Single replacements in a minibinder against prefoldin subunit 4

The target was prefoldin subunit 4 from Protostomia: MASVAVSKDSLESDSDIHITLEDQQKINRFARHNAKWEELREDLKNKKGDLQNLEDASDDLLLVDDESAPIPFVVGEVFVHFNMEDAKEKLEEAKDKVKKDIEAIEAECTNIKTLMSDLKTQLYAKFGNSINLEAEEE

The starting design was a 64-residue minibinder: MSKKERLKEAFKQVEAAIEKAGEESLTEEAKRLIENFKGFFKVGMYEKAEEELEKLIEELEKNQ

Computed backbone of the complex, before any changes:
Amino acid sequence: MASVAVSKDSLESDSDIHITLEDQQKINRFARHNAKWEELREDLKNKKGDLQNLEDASDDLLLVDDESAPIPFVVGEVFVHFNMEDAKEKLEEAKDKVKKDIEAIEAECTNIKTLMSDLKTQLYAKFGNSINLEAEEE
Amino acid sequence: MSKKERLKEAFKQVEAAIEKAGEESLTEEAKRLIENFKGFFKVGMYEKAEEELEKLIEELEKNQ
């Protein structure tokens, strides 16, 4: 076990706020929601990148001169070759799936932000400036 | 070094020890204390976070 240096302030004041079990649960729920929100933000960033790559591939496909040439796709970890029309269809299917994933992630982010906003209002009402609930901490 | 920074570093050391020992070895009390520490730390209640971290360390040591 790594050594841990832990110290306490020499003074406990009556301005310390009583923290009930319910308060503890709200604080923990806020922290869990924040961690999930950060996770979803990273997922969303990655999905938006995936969509951009698929849109770029669609643009590149429009510039192909030889429509009879097989088009390589990566499906999982395997290359699959398609004719031009199948490639366009698979690309549109992939874009649609990623768009749906983005919409789902955005909806969950909104739900989590609403839950965090509700908790933030309650926690600030009780704890005031004793806590910092802003996402840019660090 | 600020209290926030000392606690952050201390918890990173505890996390490393837990990872080495395996998360399945954690008691339910240890898991609760980890959650409590993270909660207080996230909201900037560092004195309370420190208390939970102390309890966590004691809990981990009693199973050595």

The site combined a helical face of the target, running from Gln24 to Asn34, with a stretch near its N-terminus that included Ile19 and another near its C-terminus that included Phe127, Ile131 and Leu133. The starting binder presented its second helix to this surface, with Phe40, Val43 and the following loop residue, Met45, against hydrophobic side chains. All structures and binding effects described here were computed, not measured in a laboratory. Each mutant carried one replacement in the binder and was compared with the incumbent, the best design up to that point.

The Glu51→Gln form of the binder was predicted to grip the target far more tightly, and it became the incumbent. Glu51, in the third helix, had made no lasting contact, and the glutamine only grazed the target's Ser15, so direct contacts did not explain the gain. One possibility is that removing a negative charge eased the approach to the target's acidic Glu12, Asp14 and Asp16.

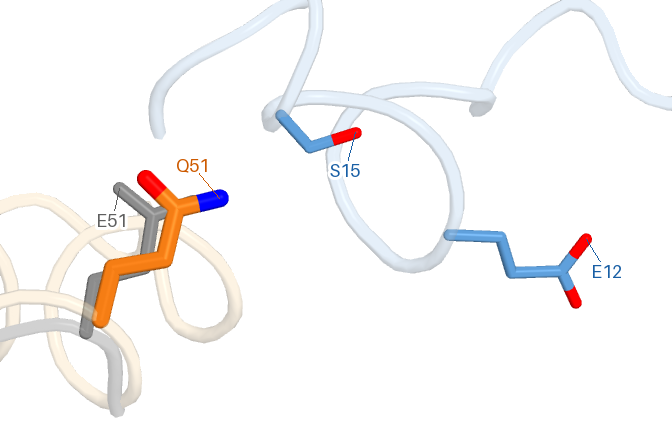
Glu51→Gln near the target's Glu12 and Ser15, with the old side chain in gray, the new one in orange and target residues in blue. Here and below, any dashes link polar atoms that lie close in one sampled model; the text goes by what most predictions agree on, which may be fewer bonds.

In terms of predicted binding, Glu29→Gly was neither a gain nor a loss, and it was set aside. Neither residue at this second-helix position engaged the target, so there was little for the interface to lose.

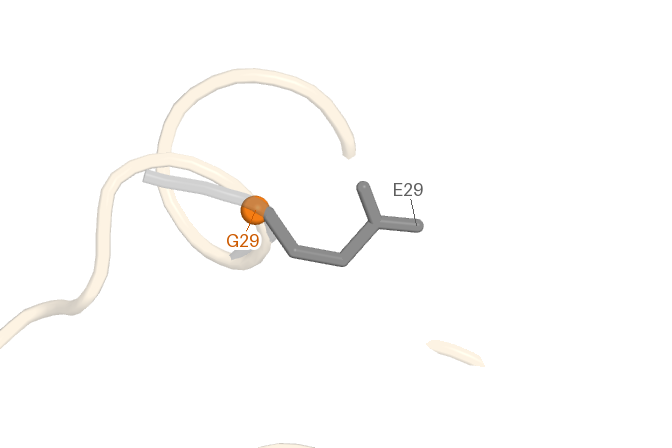
Glu29→Gly, with no target residue near enough to draw.

With Gly39→Ala included, the binder was expected to underperform the incumbent by a wide margin. The glycine, in the second helix, had lightly brushed the target's Ile27, Asn28 and Ala31. The mutant could not be placed on the target reliably, leaving its contacts unknown. Glycine lets helices approach closely, and even a methyl group may have been too much here.

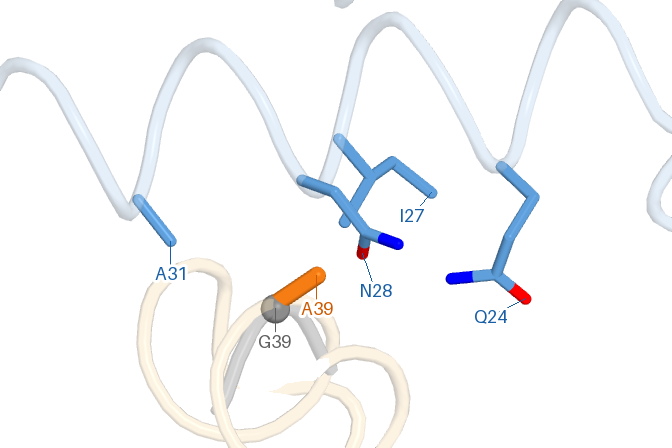
Gly39→Ala superimposed on the earlier design's pose, beside the target's Gln24, Ile27, Asn28 and Ala31.

Lys42→Val strengthened the modelled interaction and was carried forward alongside Gln51. Both side chains lay against the target's Phe30, Ala31 and Asn34, and the binder's Asn36 now gained a hydrogen bond to the target's Gln24. Since the partners of position 42 were unchanged, a compact, nonpolar side chain probably suited this largely hydrophobic patch better than a flexible, charged one.

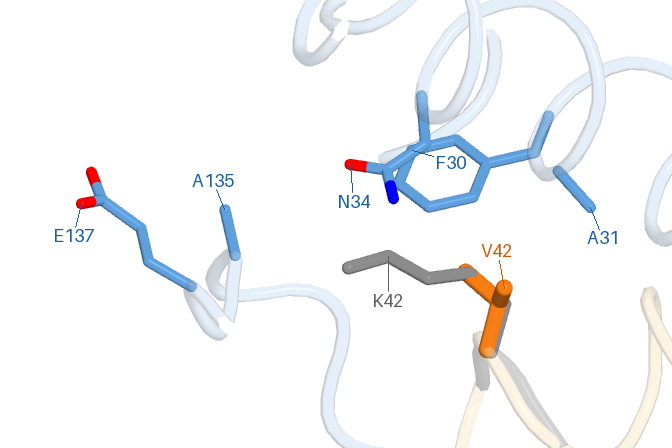
Lys42→Val beside the target's Phe30, Ala31 and Asn34.

The Val43→Ile form was predicted to hold the target about as tightly, so valine stayed. Isoleucine kept the contacts with the target's Ile27, Ile131 and Leu133 and the backbone hydrogen bond to Asn132, and it also reached Phe30. Elsewhere, a salt bridge from the binder's Lys4 to the target's Glu136 disappeared. The pocket apparently had room for an extra carbon without rewarding it.

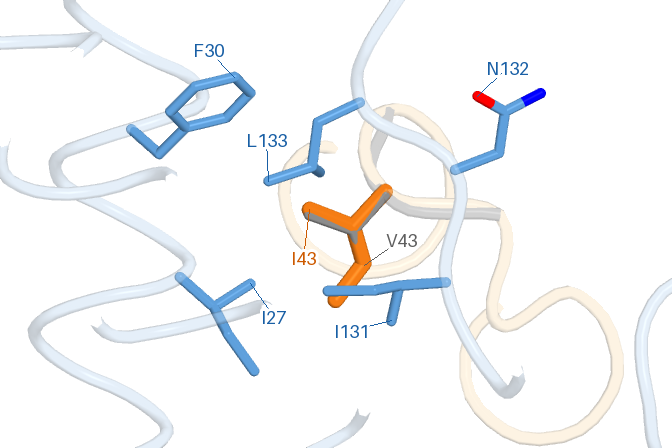
Val43→Ile among the target's Ile27, Phe30, Ile131, Asn132 and Leu133.

For computed binding, Phe40→Lys was a step backward. The ring had rested on the target's Ile19, Gln24 and Ile27, whereas lysine offered only a hydrogen bond to Gln24. The binder's Met45 picked up Ile27, but its Asn36 lost the bond to Gln24 and its Glu47 let go of the target's Ser15. A polar link seemed a poor trade for a well-fitted ring covering hydrophobic surface.

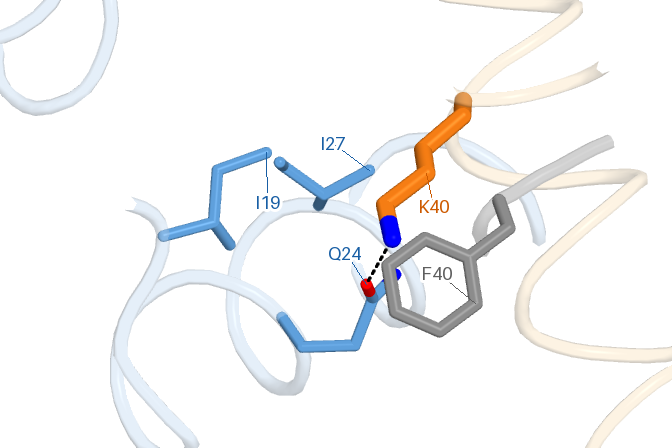
Phe40→Lys beside the target's Ile19, Gln24 and Ile27.

A binder carrying Glu47→Val was expected to track the incumbent closely, and it was not kept. Glu47, in the third helix, had hydrogen-bonded to the target's Ser13, Asp14 and Ser15, while holding its charge near the similarly charged Asp14. Valine simply leaned against Asp14 and Ser15. The lost bonds may have been worth little, or been offset by relief of the repulsion.

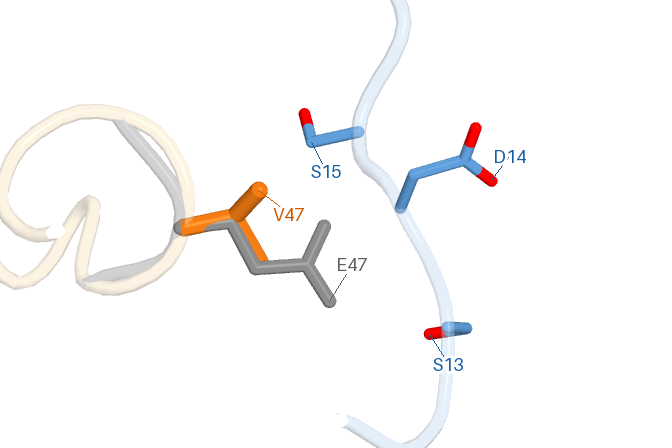
Glu47→Val by the target's Ser13, Asp14 and Ser15, with the old binder overlaid on the new pose.

Lys48→Tyr weakened the predicted interaction. This third-helix lysine had lain along the target's Asp14, Ser15, Ile17 and Ile19, hydrogen-bonding to the backbone of Ser15 and Ile17 and, through its own backbone, to Asp14. Tyrosine retained only the contacts with Ser15 and Ile19 and the bond to Ile17. A rigid, neutral ring was probably less suited to this acidic stretch than a flexible chain with a positive tip.

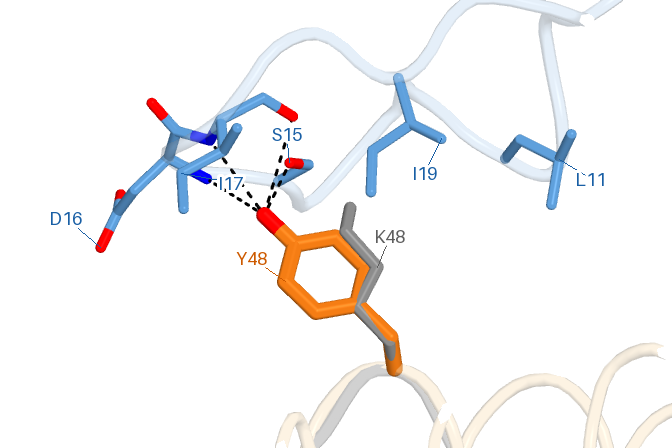
Lys48→Tyr near the target's Ser15, Asp16, Ile17 and Ile19, with the old binder overlaid on the new pose.

The Tyr46→His form gripped about as tightly in the model, and tyrosine remained. This third-helix position bonded to the target's Asp14 through its backbone, which histidine did equally well.

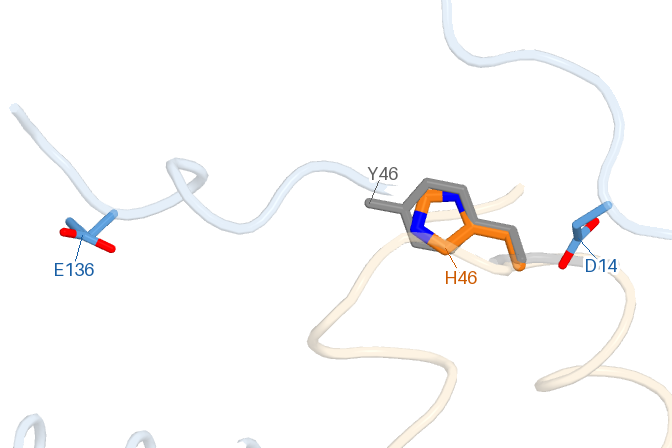
Tyr46→His near the target's Asp14 and Glu136.

Gly39→Ala, now tried with Val42 present, was a step backward in predicted binding. This time the complex could be modelled, with alanine pressing on the target's Ile27 and Asn28. The binder's Asn36 lost its hold on the target's Gln24, and its Met45 lost the target's Asp14. The methyl group seemed to act as a wedge, making contacts at its neighbours' expense.

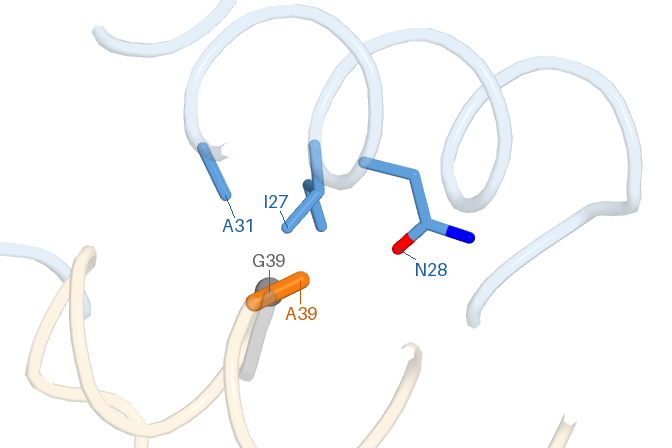
Gly39→Ala against the target's Ile27, Asn28 and Ala31.

With Val42→Asn, the binder was expected to fall short of the incumbent. Asparagine touched the same target residues, Phe30, Ala31 and Asn34, while hydrogen bonds from the binder's Asn36 and Lys48 to the target's Gln24 and Ser15, respectively, were lost. Because asparagine is close to valine in size, the result suggested that nonpolar character mattered here.

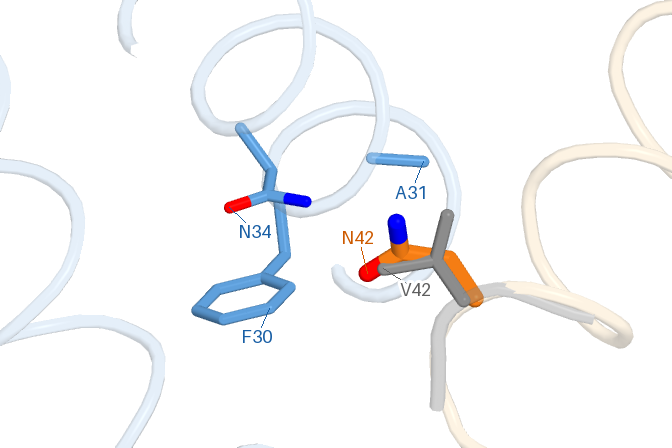
Val42→Asn beside the target's Phe30, Ala31 and Asn34.

Phe40→Trp weakened the computed interaction. Tryptophan kept the target's Ile19, Gln24 and Ile27, reached Phe127 and added a hydrogen bond to Gln24. However, the binder's Met45 gave up the target's Asp14 and Ile19 while gaining Ser130. The larger ring may have crowded its neighbour, a reminder that more contacts at one position need not improve the whole interface.

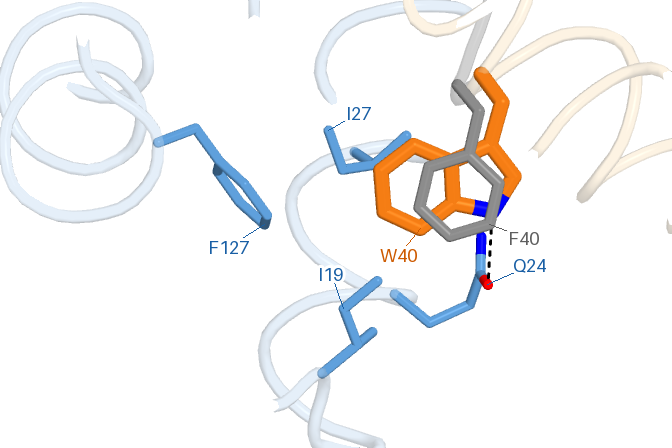
Phe40→Trp among the target's Ile19, Gln24, Ile27 and Phe127.

The Glu47→Asp form was predicted to grip about as tightly, and it was not adopted. The shorter acid kept hydrogen bonds to the target's Ser13 and Asp14 and still touched Ser15, though without bonding to it. Its charge remained close to Asp14. As with valine, the bonds to Ser15 appeared dispensable.

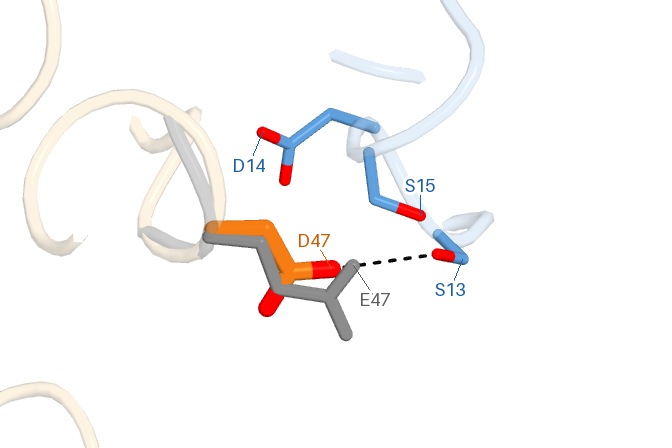
Glu47→Asp by the target's Ser13, Asp14 and Ser15.

In modelled binding, Lys48→Asp lost ground to the incumbent. All the lysine's contacts with the target's Asp14, Ser15, Ile17 and Ile19 vanished, the new carboxylate sat near the target's Asp16, and the binder settled into a different position. Aspartate lacks lysine's reach and positive tip, and repulsion probably added to the cost.

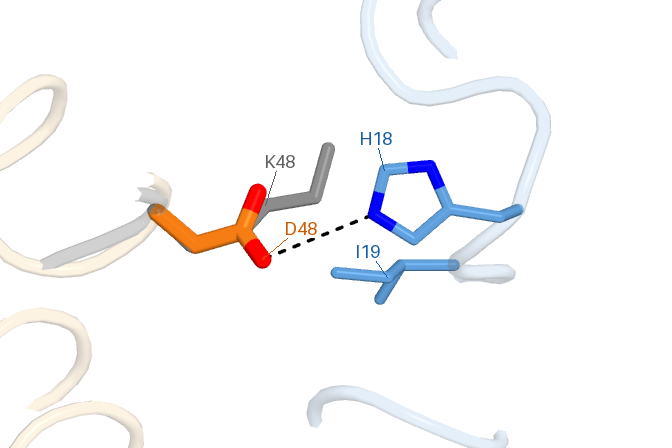
Lys48→Asp near the target's His18 and Ile19, with the old binder overlaid on the new pose.

With Lys38→Met, the binder was expected to keep pace with the incumbent, so lysine stayed. Either residue at this second-helix position only skimmed the target's Ala31. The bond between the binder's Asn36 and the target's Gln24 was lost here too, which suggested that its loss alone could not explain the weaker mutants.

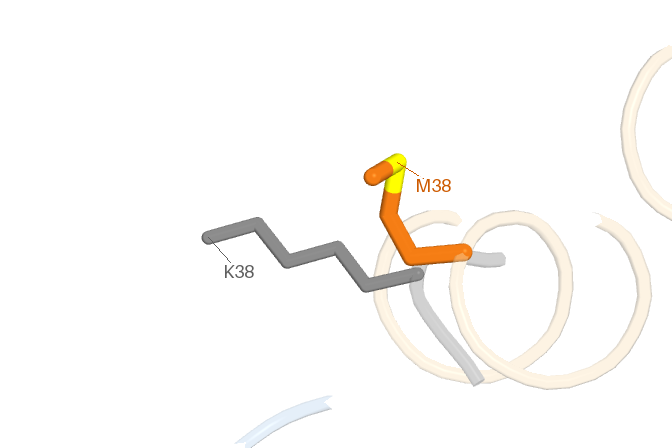
Lys38→Met, with no target residue close enough to show.

Lys8→Arg left the predicted interaction essentially alone and was dropped. In the starting design this first-helix lysine had formed a salt bridge with the target's Glu138, but it had no persistent contact in the incumbent, and arginine made none either.

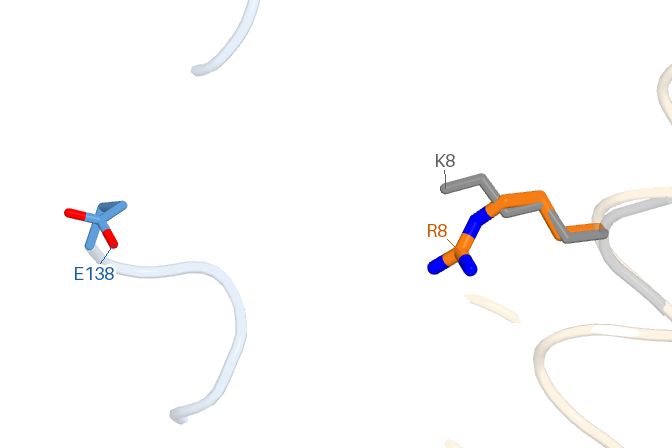
Lys8→Arg near the target's Glu138.

The Glu47→Gln form held the target about as tightly in the calculations, and glutamate remained. Glutamine kept none of the contacts with the target's Ser13, Asp14 and Ser15, and the binder's Lys48 lost its bond to the Ser15 backbone. Together with valine and aspartate, this implied that position 47 contributed little on balance, however well connected it looked.

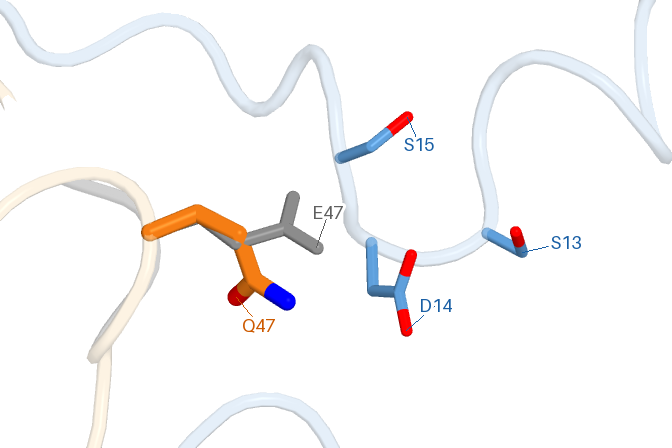
Glu47→Gln by the target's Ser13, Asp14 and Ser15.

For predicted binding, Val42→Arg was a large step backward. Arginine still touched the target's Ala31 and Asn34, and it hydrogen-bonded to Asn34 and the backbone of Asn132 and Glu134, but it lost Phe30. The binder's Glu47 and Lys48 also each lost a hydrogen bond. The new polar links apparently could not replace a compact hydrophobic fit, consistent with valine's advantage over lysine and asparagine.

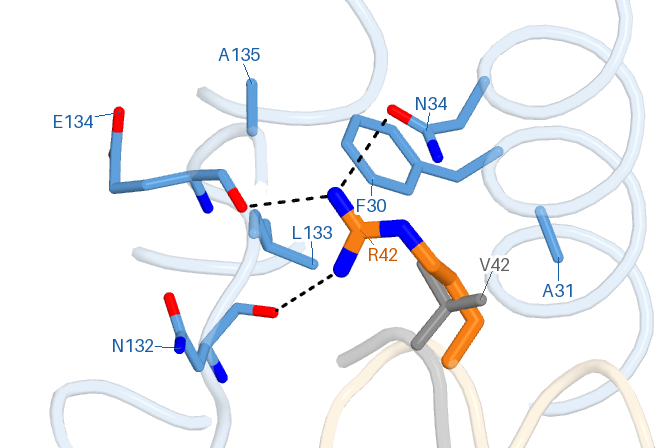
Val42→Arg among the target's Phe30, Ala31, Asn34, Asn132 and Glu134.

A binder with Tyr46→Phe was expected to stay level with the incumbent, and it was not kept. The backbone bond to the target's Asp14 survived, as it had with histidine, and the tyrosine hydroxyl seemed unnecessary. The links from the binder's Lys4 and Asn36 to the target's Glu136 and Gln24 dropped out without evident cost.

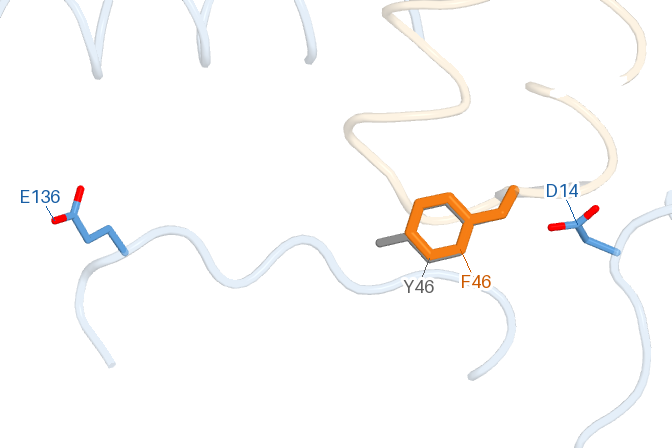
Tyr46→Phe near the target's Asp14 and Glu136.

The best design overall was Glu51→Gln + Lys42→Val, predicted to bind far better than the starting design through a confidently modelled interface. Its sequence was: MSKKERLKEAFKQVEAAIEKAGEESLTEEAKRLIENFKGFFVVGMYEKAEQELEKLIEELEKNQ

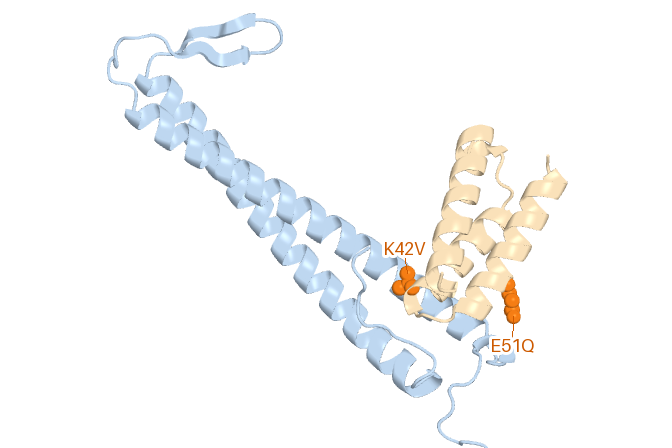
The final complex, with the target in pale blue, the binder in pale orange and the side chains that differ from the start as orange spheres.

The predictions favored a close-fitting hydrophobic centre on the binder's second helix. Position 40 did best with phenylalanine over the target's Ile19, Gln24 and Ile27, and position 42 with a compact, nonpolar valine against Phe30, Ala31 and Asn34. Position 43 accepted valine or isoleucine against the target's Ile27, Ile131 and Leu133, and position 39 favored glycine where the helices met. The binder's Met45 also covered hydrophobic surface, though it was never varied.

Along the target's acidic N-terminal stretch, the predictions favored lysine at binder position 48, able to lie along the chain and bond to its backbone, and neutral glutamine over glutamate at 51. Binder positions 8, 29, 38, 46 and 47 tolerated the replacements tried. The changes to avoid, by these predictions, were added bulk at 39 or 40, lysine at 40, polar or charged side chains at 42, and an acid or a rigid ring at 48.